# A helical minibinder on a winged helix DNA-binding protein

The surface covered by this binder belonged to a winged helix DNA-binding protein from Bacillota. It was mostly helical, with a stretch of leucines and aromatic side chains bordered by polar residues and the C-terminal tail.

Target sequence: MDKRQLRDRLTASLSRLYEGEAFACLAEFLQGEICALYHLSQSCGAGMNPSTLSEKLRVSRSRITATLSALRRKGFVTLKGSEDDRRRVWVTLTPEGAEFLRRKQQKVEEYFDRLVEGLGEANVMDLIRLIDLSTQIVGA

Starting binder: SSGGFIAPIILFVLFILRLRVLAVTSGIKDEEVKSLRSEFLSKSRALSRRARRAAEAGSDDEDEDAEMISEYQDIEALGREVLAAAKRQQ

Modelled complex:
Amino acid sequence: MDKRQLRDRLTASLSRLYEGEAFACLAEFLQGEICALYHLSQSCGAGMNPSTLSEKLRVSRSRITATLSALRRKGFVTLKGSEDDRRRVWVTLTPEGAEFLRRKQQKVEEYFDRLVEGLGEANVMDLIRLIDLSTQIVGA
Amino acid sequence: SSGGFIAPIILFVLFILRLRVLAVTSGIKDEEVKSLRSEFLSKSRALSRRARRAAEAGSDDEDEDAEMISEYQDIEALGREVLAAAKRQQ
Repeated sequence: MDKRQLRDRLTASLSRLYEGEAFACLAEFLQGEICALYHLSQSCGAGMNPSTLSEKLRVSRSRITATLSALRRKGFVTLKGSEDDRRRVWVTLTPEGAEFLRRKQQKVEEYFDRLVEGLGEANVMDLIRLIDLSTQIVGA
Repeated sequence: SSGGFIAPIILFVLFILRLRVLAVTSGIKDEEVKSLRSEFLSKSRALSRRARRAAEAGSDDEDEDAEMISEYQDIEALGREVLAAAKRQQ
């Protein structure tokens, strides 16, 4: 098999993995609503104002407002503020939001557990070796 | 506590994206593609080292996680740019 054929087969396999449900499950934690829930959970229940969340996620205020509106509609967050001081609005995670996040985190853990169990030790060790070798070749 | 939860995700996702970029751009001699790929690989490698250190330490640093996620988003966007440039060479 020539180098072009090998590259095409590798690209096809990586594309299937990249576009698969499992990869999407992982990527959810790196942007959007799940990412916002994750950061709120790390504030240990104290909550976070929308400006701080916008800065941490490096997204616009309008985008964070839309994200929080969607999360509130789903019952995953509450916005709490004083009618006397509307500049002090705090976003807190609801019990339902925390449970939803926990289930999403559990799916990530289950993905890696299924991968290790399904491949078995020998294949996992080969995968680690090939990952390390690939990293070395590209100057990692 | 989710100590070190984000770092392993970043490591895995970056590895897959890096392999895809390398596979798609292999053999392409276009200077724009080569330049973008070089920048992508450099930044991806640096973030992988940062994430590996965080994962090995079992770190639960919220600010560090946020910084890594933000850097990942920039690198992912750059990766899409590399792939788009490579597609234009077909």

All structures and binding effects described here were inferred by computation, and none was observed experimentally.

The binder laid helix 1 along the hydrophobic stretch, while helix 2 reached the tail and helix 3 met a more polar edge. Each mutant carried one or more swaps in the binder and was compared with the reference, the best design up to that point.

## The polar edge and the middle of helix 1

F15A/E62D/A66E changed binder residues that touched target Ile131, touched Gln42 and grazed His39 and Lys56, respectively. With these swaps in place, the binder appeared to match the reference in predicted affinity. Ala15 still reached Ile131, Asp62 hydrogen-bonded to Gln42, and Glu66 formed a salt bridge with Lys56. Lost contacts with the target's tail may have offset these gains, and the starting design stayed.

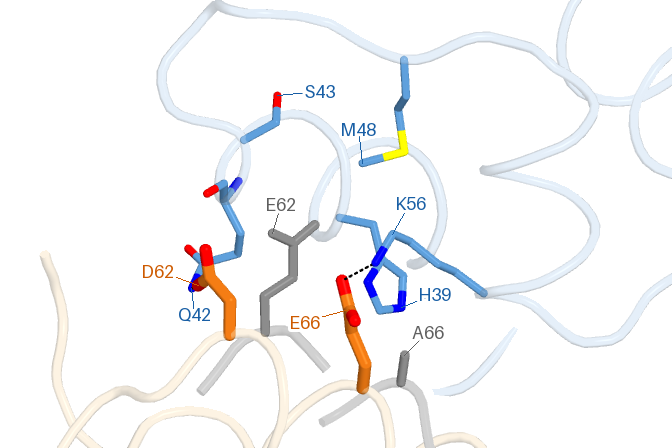
E62D and A66E near target His39, Gln42 and Lys56, with old side chains gray, new ones orange and target residues blue. In every panel, a dashed line is a polar contact in that particular model; a bond that most other predictions lack is treated as absent in the text.

V13R replaced a valine lying against target Phe23 and Leu30. No effect on affinity was expected, so the swap was not kept. The arginine left Leu30 but hydrogen-bonded to target Tyr18 and the Phe23 backbone, perhaps compensating for a charge in greasy surroundings.

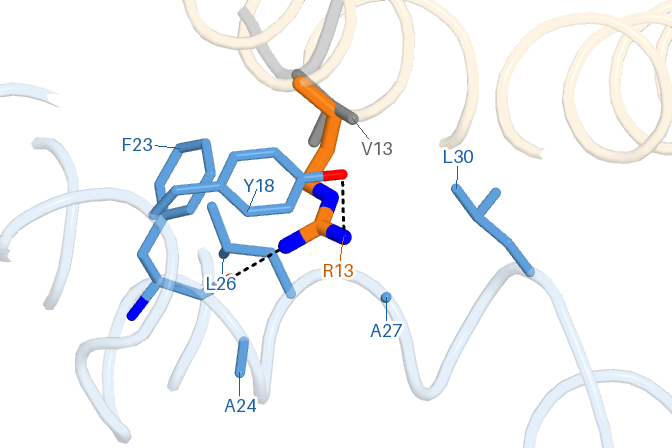
V13R among target Tyr18, Phe23 and Leu30.

## Around target Leu26 and Leu30

Q73W removed a glutamine that hydrogen-bonded to the backbone of target Leu30. Predicted binding placed this mutant below the reference. No reliable bound structure emerged, so the reason was uncertain, but a rigid indole could plausibly neither fit the space nor reproduce the amide's bond.

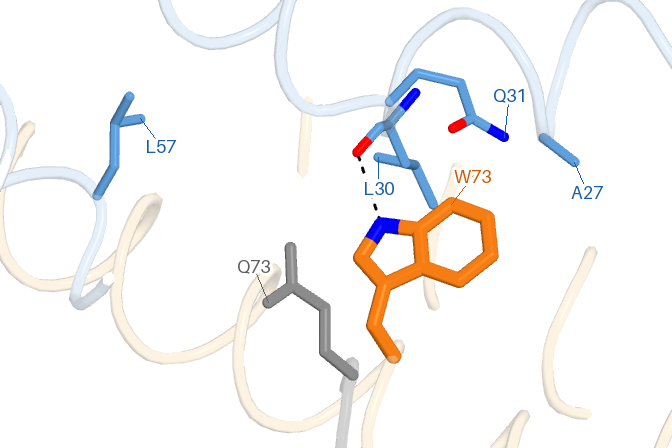
Q73W beside target Leu30 and Gln31.

I9A/V24I altered an isoleucine nestled among target Leu26, Phe29, Leu30 and Val108, and a valine that only brushed Thr11. Carrying both, the binder formed a weaker predicted interaction than the reference. Its placement was uncertain. A cavity left by Ala9 was the natural suspect, although neither swap was tested alone.

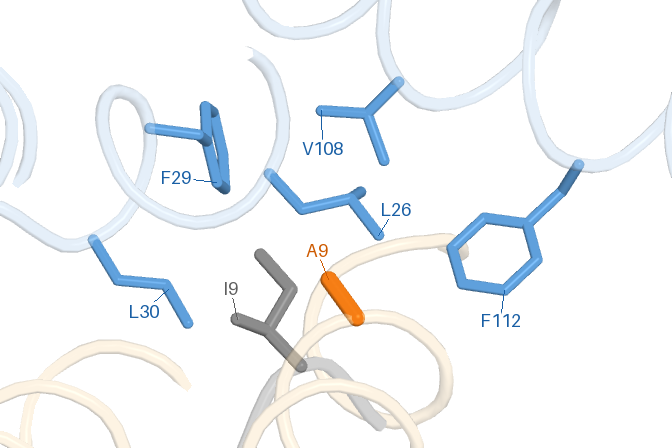
I9A amid target Leu26, Phe29, Leu30 and Val108.

In F12Y/E62Y/I69K, the old phenylalanine touched target Leu26, Tyr111 and Phe112, the glutamate touched Gln42, and the isoleucine touched Leu30 and Cys35. This mutant probably bound less strongly, according to the prediction. The model could not settle on a complex. Burying a hydroxyl or a charge might have been costly, but no single swap could be blamed.

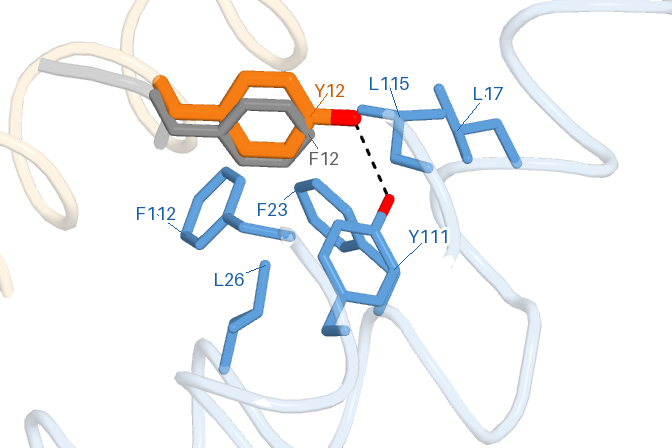
F12Y near target Leu26, Tyr111 and Phe112.

Y72K exchanged a ring resting on target Leu30 for a flexible, charged chain. With lysine in place, the binder was predicted to underperform the reference by a wide margin. No trustworthy arrangement was found, though the result suggested that the ring had shielded Leu30 or steadied the binder's own helices.

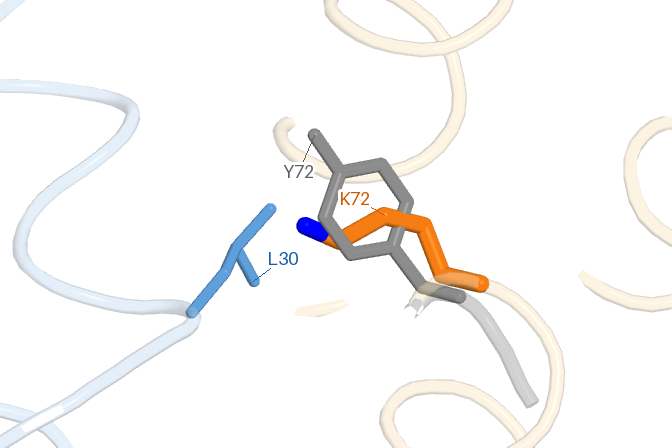
Y72K next to target Leu30.

## The ends of helix 1 and the neighboring helices

V24M lengthened the side chain that brushed target Thr11. The predicted effect on affinity was beneficial, and this mutant became the reference. Methionine itself still hardly met Thr11, so its own contacts did not explain the gain. Elsewhere, binder Phe15 reached target Leu127 and Ser134, and binder Ile16 reached Leu14, suggesting that helix 1 had settled differently.

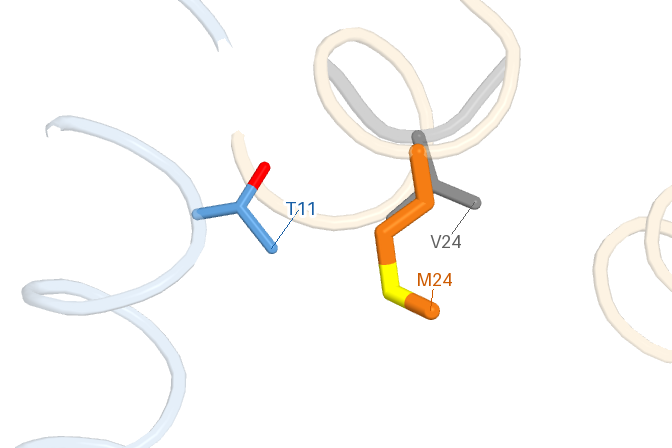
V24M near target Thr11.

E62S/D65N replaced a glutamate lying against target Gln42 and Lys56 and an aspartate hydrogen-bonded to Tyr38. The calculation placed the mutant level with the reference, which was retained. Ser62 bonded to Lys56, while Asn65 nearly lost Tyr38 and binder Asp60 took over that hydrogen bond. The polar partners here seemed interchangeable.

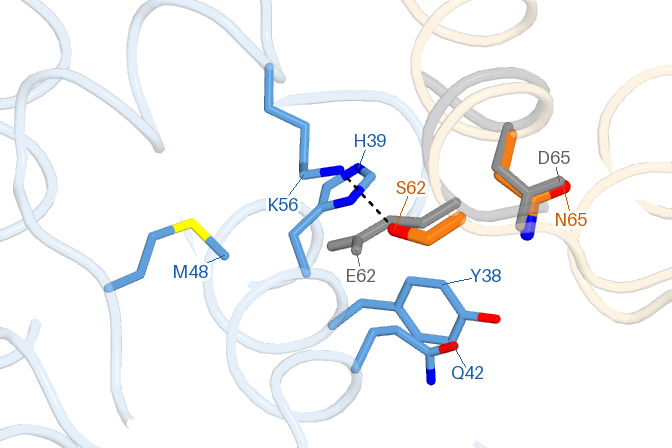
E62S and D65N near target Tyr38, Gln42 and Lys56.

R20Y/R45S removed two arginines, the first lying on target Leu14 and Tyr18, the second on Thr135. Carrying these swaps, the binder formed a stronger predicted interaction, and both were carried forward. Tyr20 kept the old partners and added target Ser15, while Ser45 hydrogen-bonded to the Thr135 backbone. A ring may have suited the hydrophobic patch and a short donor the backbone, but their contributions could not be separated.

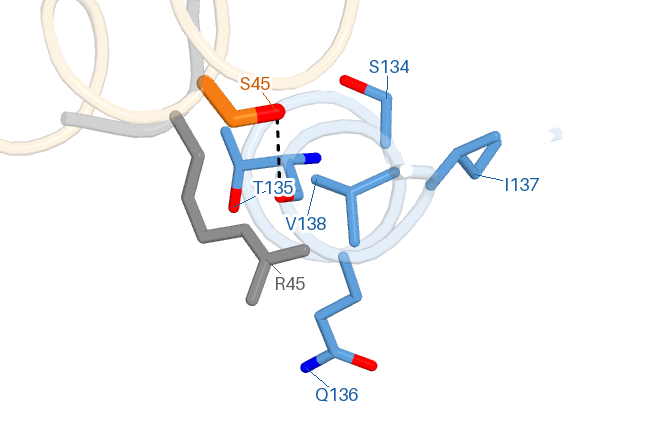
R45S beside target Ser134 and Thr135.

P8M/E62S/I69T changed a proline that grazed target Phe112, the glutamate on Gln42 and Lys56, and the isoleucine on Leu30 and Cys35. The mutant was predicted to bind more strongly and became the reference. Met8 rested against Phe112, Ser62 bonded to Lys56, and Thr69 kept only Leu30. Methionine offered both nonpolar surface and a more regular helical backbone, a plausible benefit that was never isolated.

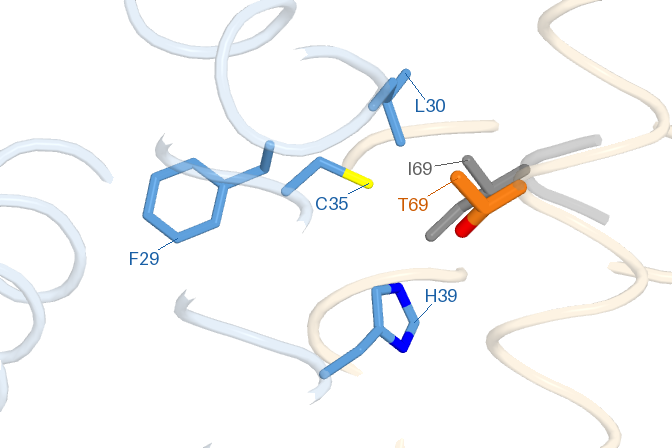
I69T near target Leu30 and Cys35.

## Target Tyr18 and the flanks of helix 1

V13R/L17F altered the valine on target Phe23, Leu26 and Leu30 and the leucine on target Tyr18. With both in place, the binder appeared far weaker than the reference in predicted binding. Arg13 lost Leu30 and made no bond to Tyr18 this time, while the new phenylalanine lay on that ring. Binder Phe12 and Phe15 also lost leucine contacts. Since V13R alone had been tolerated, the phenylalanine, the combination or the changed background was probably responsible.

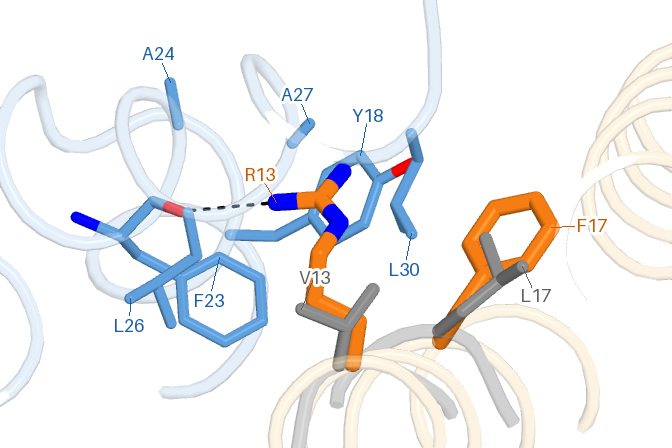
V13R and L17F near target Tyr18, Phe23 and Leu26.

G79F put a ring on helix 3 where glycine had made no lasting target contact. The expected effect on affinity was favorable, and the swap joined the reference. Phe79 lay against target Tyr18, probably adding aromatic packing, and replacing glycine may also have steadied the helix.

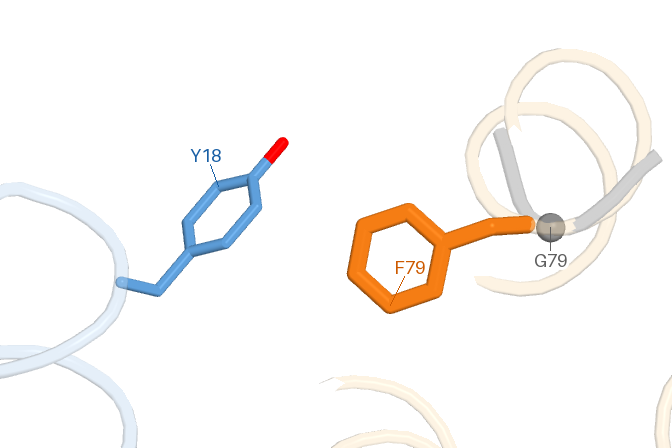
G79F beside target Tyr18.

In F15L/S45Q/D74E, the phenylalanine had covered target Leu127, Leu130, Ile131 and Ser134, the serine had bonded to the Thr135 backbone, and the aspartate had skimmed Arg58. Predicted affinity placed the mutant below the reference. Leu15 retained only Ile131, Gln45 bonded to the Val138 backbone instead, and Glu74 remained marginal. Lost packing may have contributed, although alanine at position 15 had been tolerated in a mutant made before the ring gained its wider contacts.

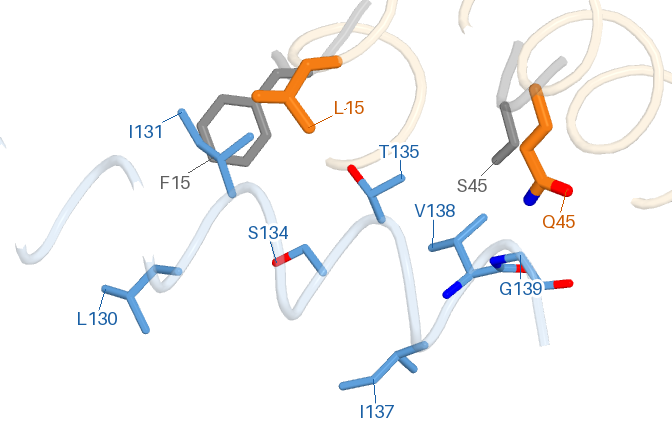
F15L and S45Q near target Leu130, Ile131, Thr135 and Val138.

L19Y enlarged a residue resting on target Leu14. Carrying tyrosine, the binder formed a weaker modelled interaction than the reference. The ring added target Ser134 and Val138, but binder Phe12 lost Leu115 and Phe15 lost Leu127 and Leu130. Its bulk seemingly eased helix 1 away from those leucines.

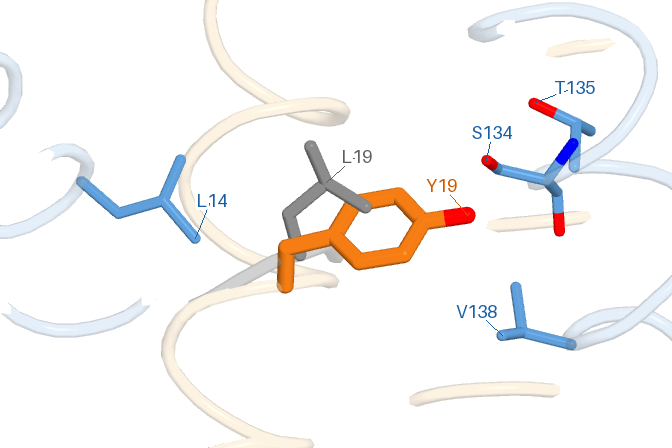
L19Y among target Leu14, Ser134 and Val138.

F5G/E71W removed a ring touching target Phe29, Tyr38, Gln105 and Val108, along with a glutamate that had no stable partner on the target. The mutant was predicted to bind much less strongly. Neither new residue held a target contact, and the binder shifted position. Loss of the Phe5 anchor seemed the likeliest cause, though the tryptophan could have contributed.

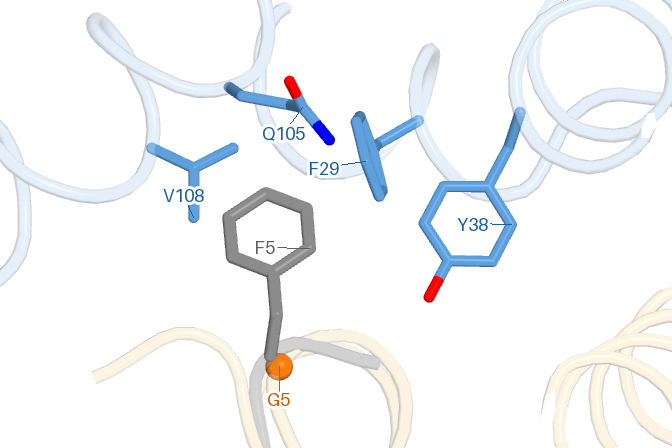
F5G near target Phe29, Tyr38, Gln105 and Val108.

F79H exchanged the ring on target Tyr18 for a smaller, polar one. With histidine in place, the binder was predicted to match the reference, so phenylalanine stayed. His79 both touched Tyr18 and hydrogen-bonded to it, suggesting that either ring could serve.

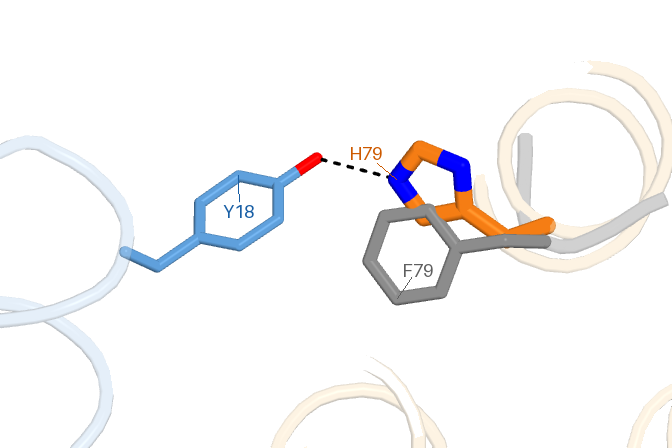
F79H beside target Tyr18.

## Toward the target's C-terminal tail

R18Y/R37V replaced one arginine that bonded to target Ser134 and touched Thr135, and another that bonded to the Ala140 backbone. The computed effect on affinity was detrimental. The new tyrosine lay on target Val138, Val37 made no lasting contact, and binder Phe15 lost much of its packing. Either missing hydrogen bond could have mattered.

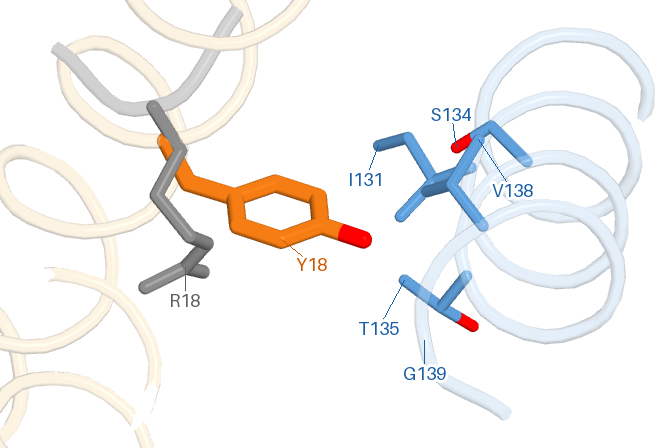
R18Y near target Ser134, Thr135 and Val138.

L17A/L19F/D63N changed leucines on target Tyr18 and Leu14 and an aspartate salt-bridged to Lys56. The prediction placed this mutant far below the reference. Ala17 lost contact, Phe19 spread onto Ser134 and Val138, and Asn63 held Lys56 by a hydrogen bond only. As with L19Y, binder Phe12 and Phe15 lost leucine partners, so crowding at position 19 may have compounded the other losses.

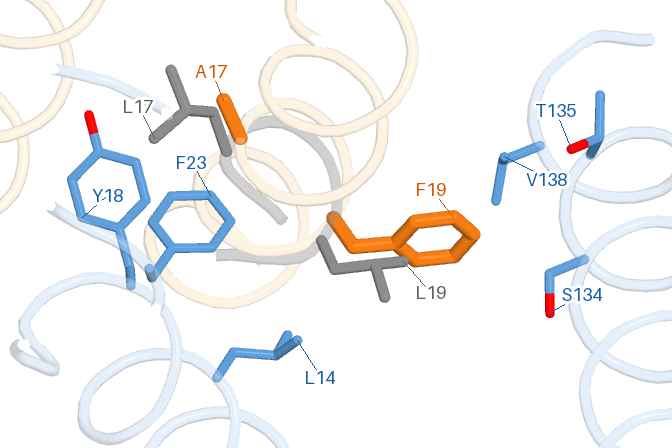
L19F and L17A near target Leu14, Tyr18, Ser134 and Val138.

R37P replaced just the arginine bonded to the backbone of target Ala140. Carrying proline, the binder formed a weaker predicted interaction than the reference. Pro37 had no steady target partner, and binder Ile9 and Phe15 lost some packing. Both mutants lacking Arg37 thus fared worse, consistent with a useful tether, although proline could also have distorted helix 2.

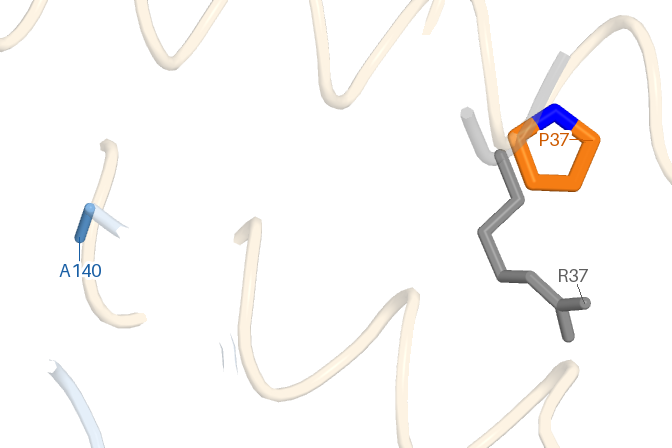
R37P near target Ala140.

## The interface as a whole

The best design carried P8M/R20Y/V24M/R45S/E62S/I69T/G79F. Its predicted binding was far better than that of the start, and its interface was modelled with confidence.

Final binder: SSGGFIAMIILFVLFILRLYVLAMTSGIKDEEVKSLRSEFLSKSSALSRRARRAAEAGSDDSDEDAEMTSEYQDIEALFREVLAAAKRQQ

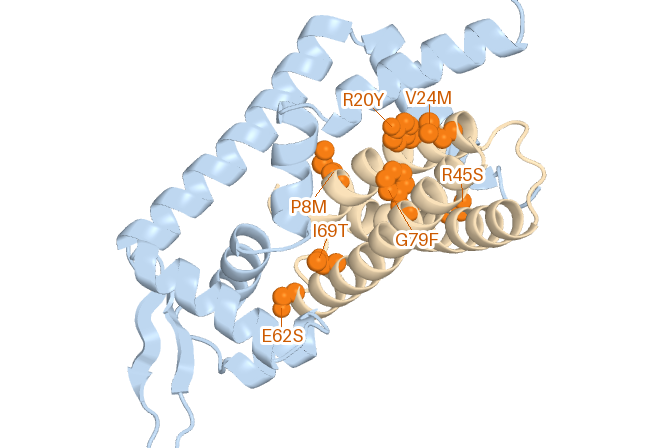
The final complex, with the target pale blue, the binder pale orange and side chains that differ from the start as orange spheres.

The predictions favored a continuous hydrophobic face on binder helix 1. Phe5, Ile9 and Phe12 covered the region around target Leu26, Phe29, Val108 and Phe112, while binder Phe15 covered target Leu127, Leu130 and Ile131. Binder Met24 helped for unclear reasons, and Met8, Tyr20 and Ser45 arrived in successful combinations. On helix 3, the predictions favored Tyr72 and Gln73 against target Leu30, and a ring at position 79, phenylalanine or histidine, against target Tyr18.

At the edges, they favored keeping binder Arg37, and possibly Arg18, as hydrogen-bond donors to the target's C-terminal region, while position 62 accepted several polar side chains. They argued against rings at binder position 19, lysine at 72, tryptophan at 73 and probably small residues at 5 and 9. New contacts were of little predicted value when they came at the expense of the packing along helix 1.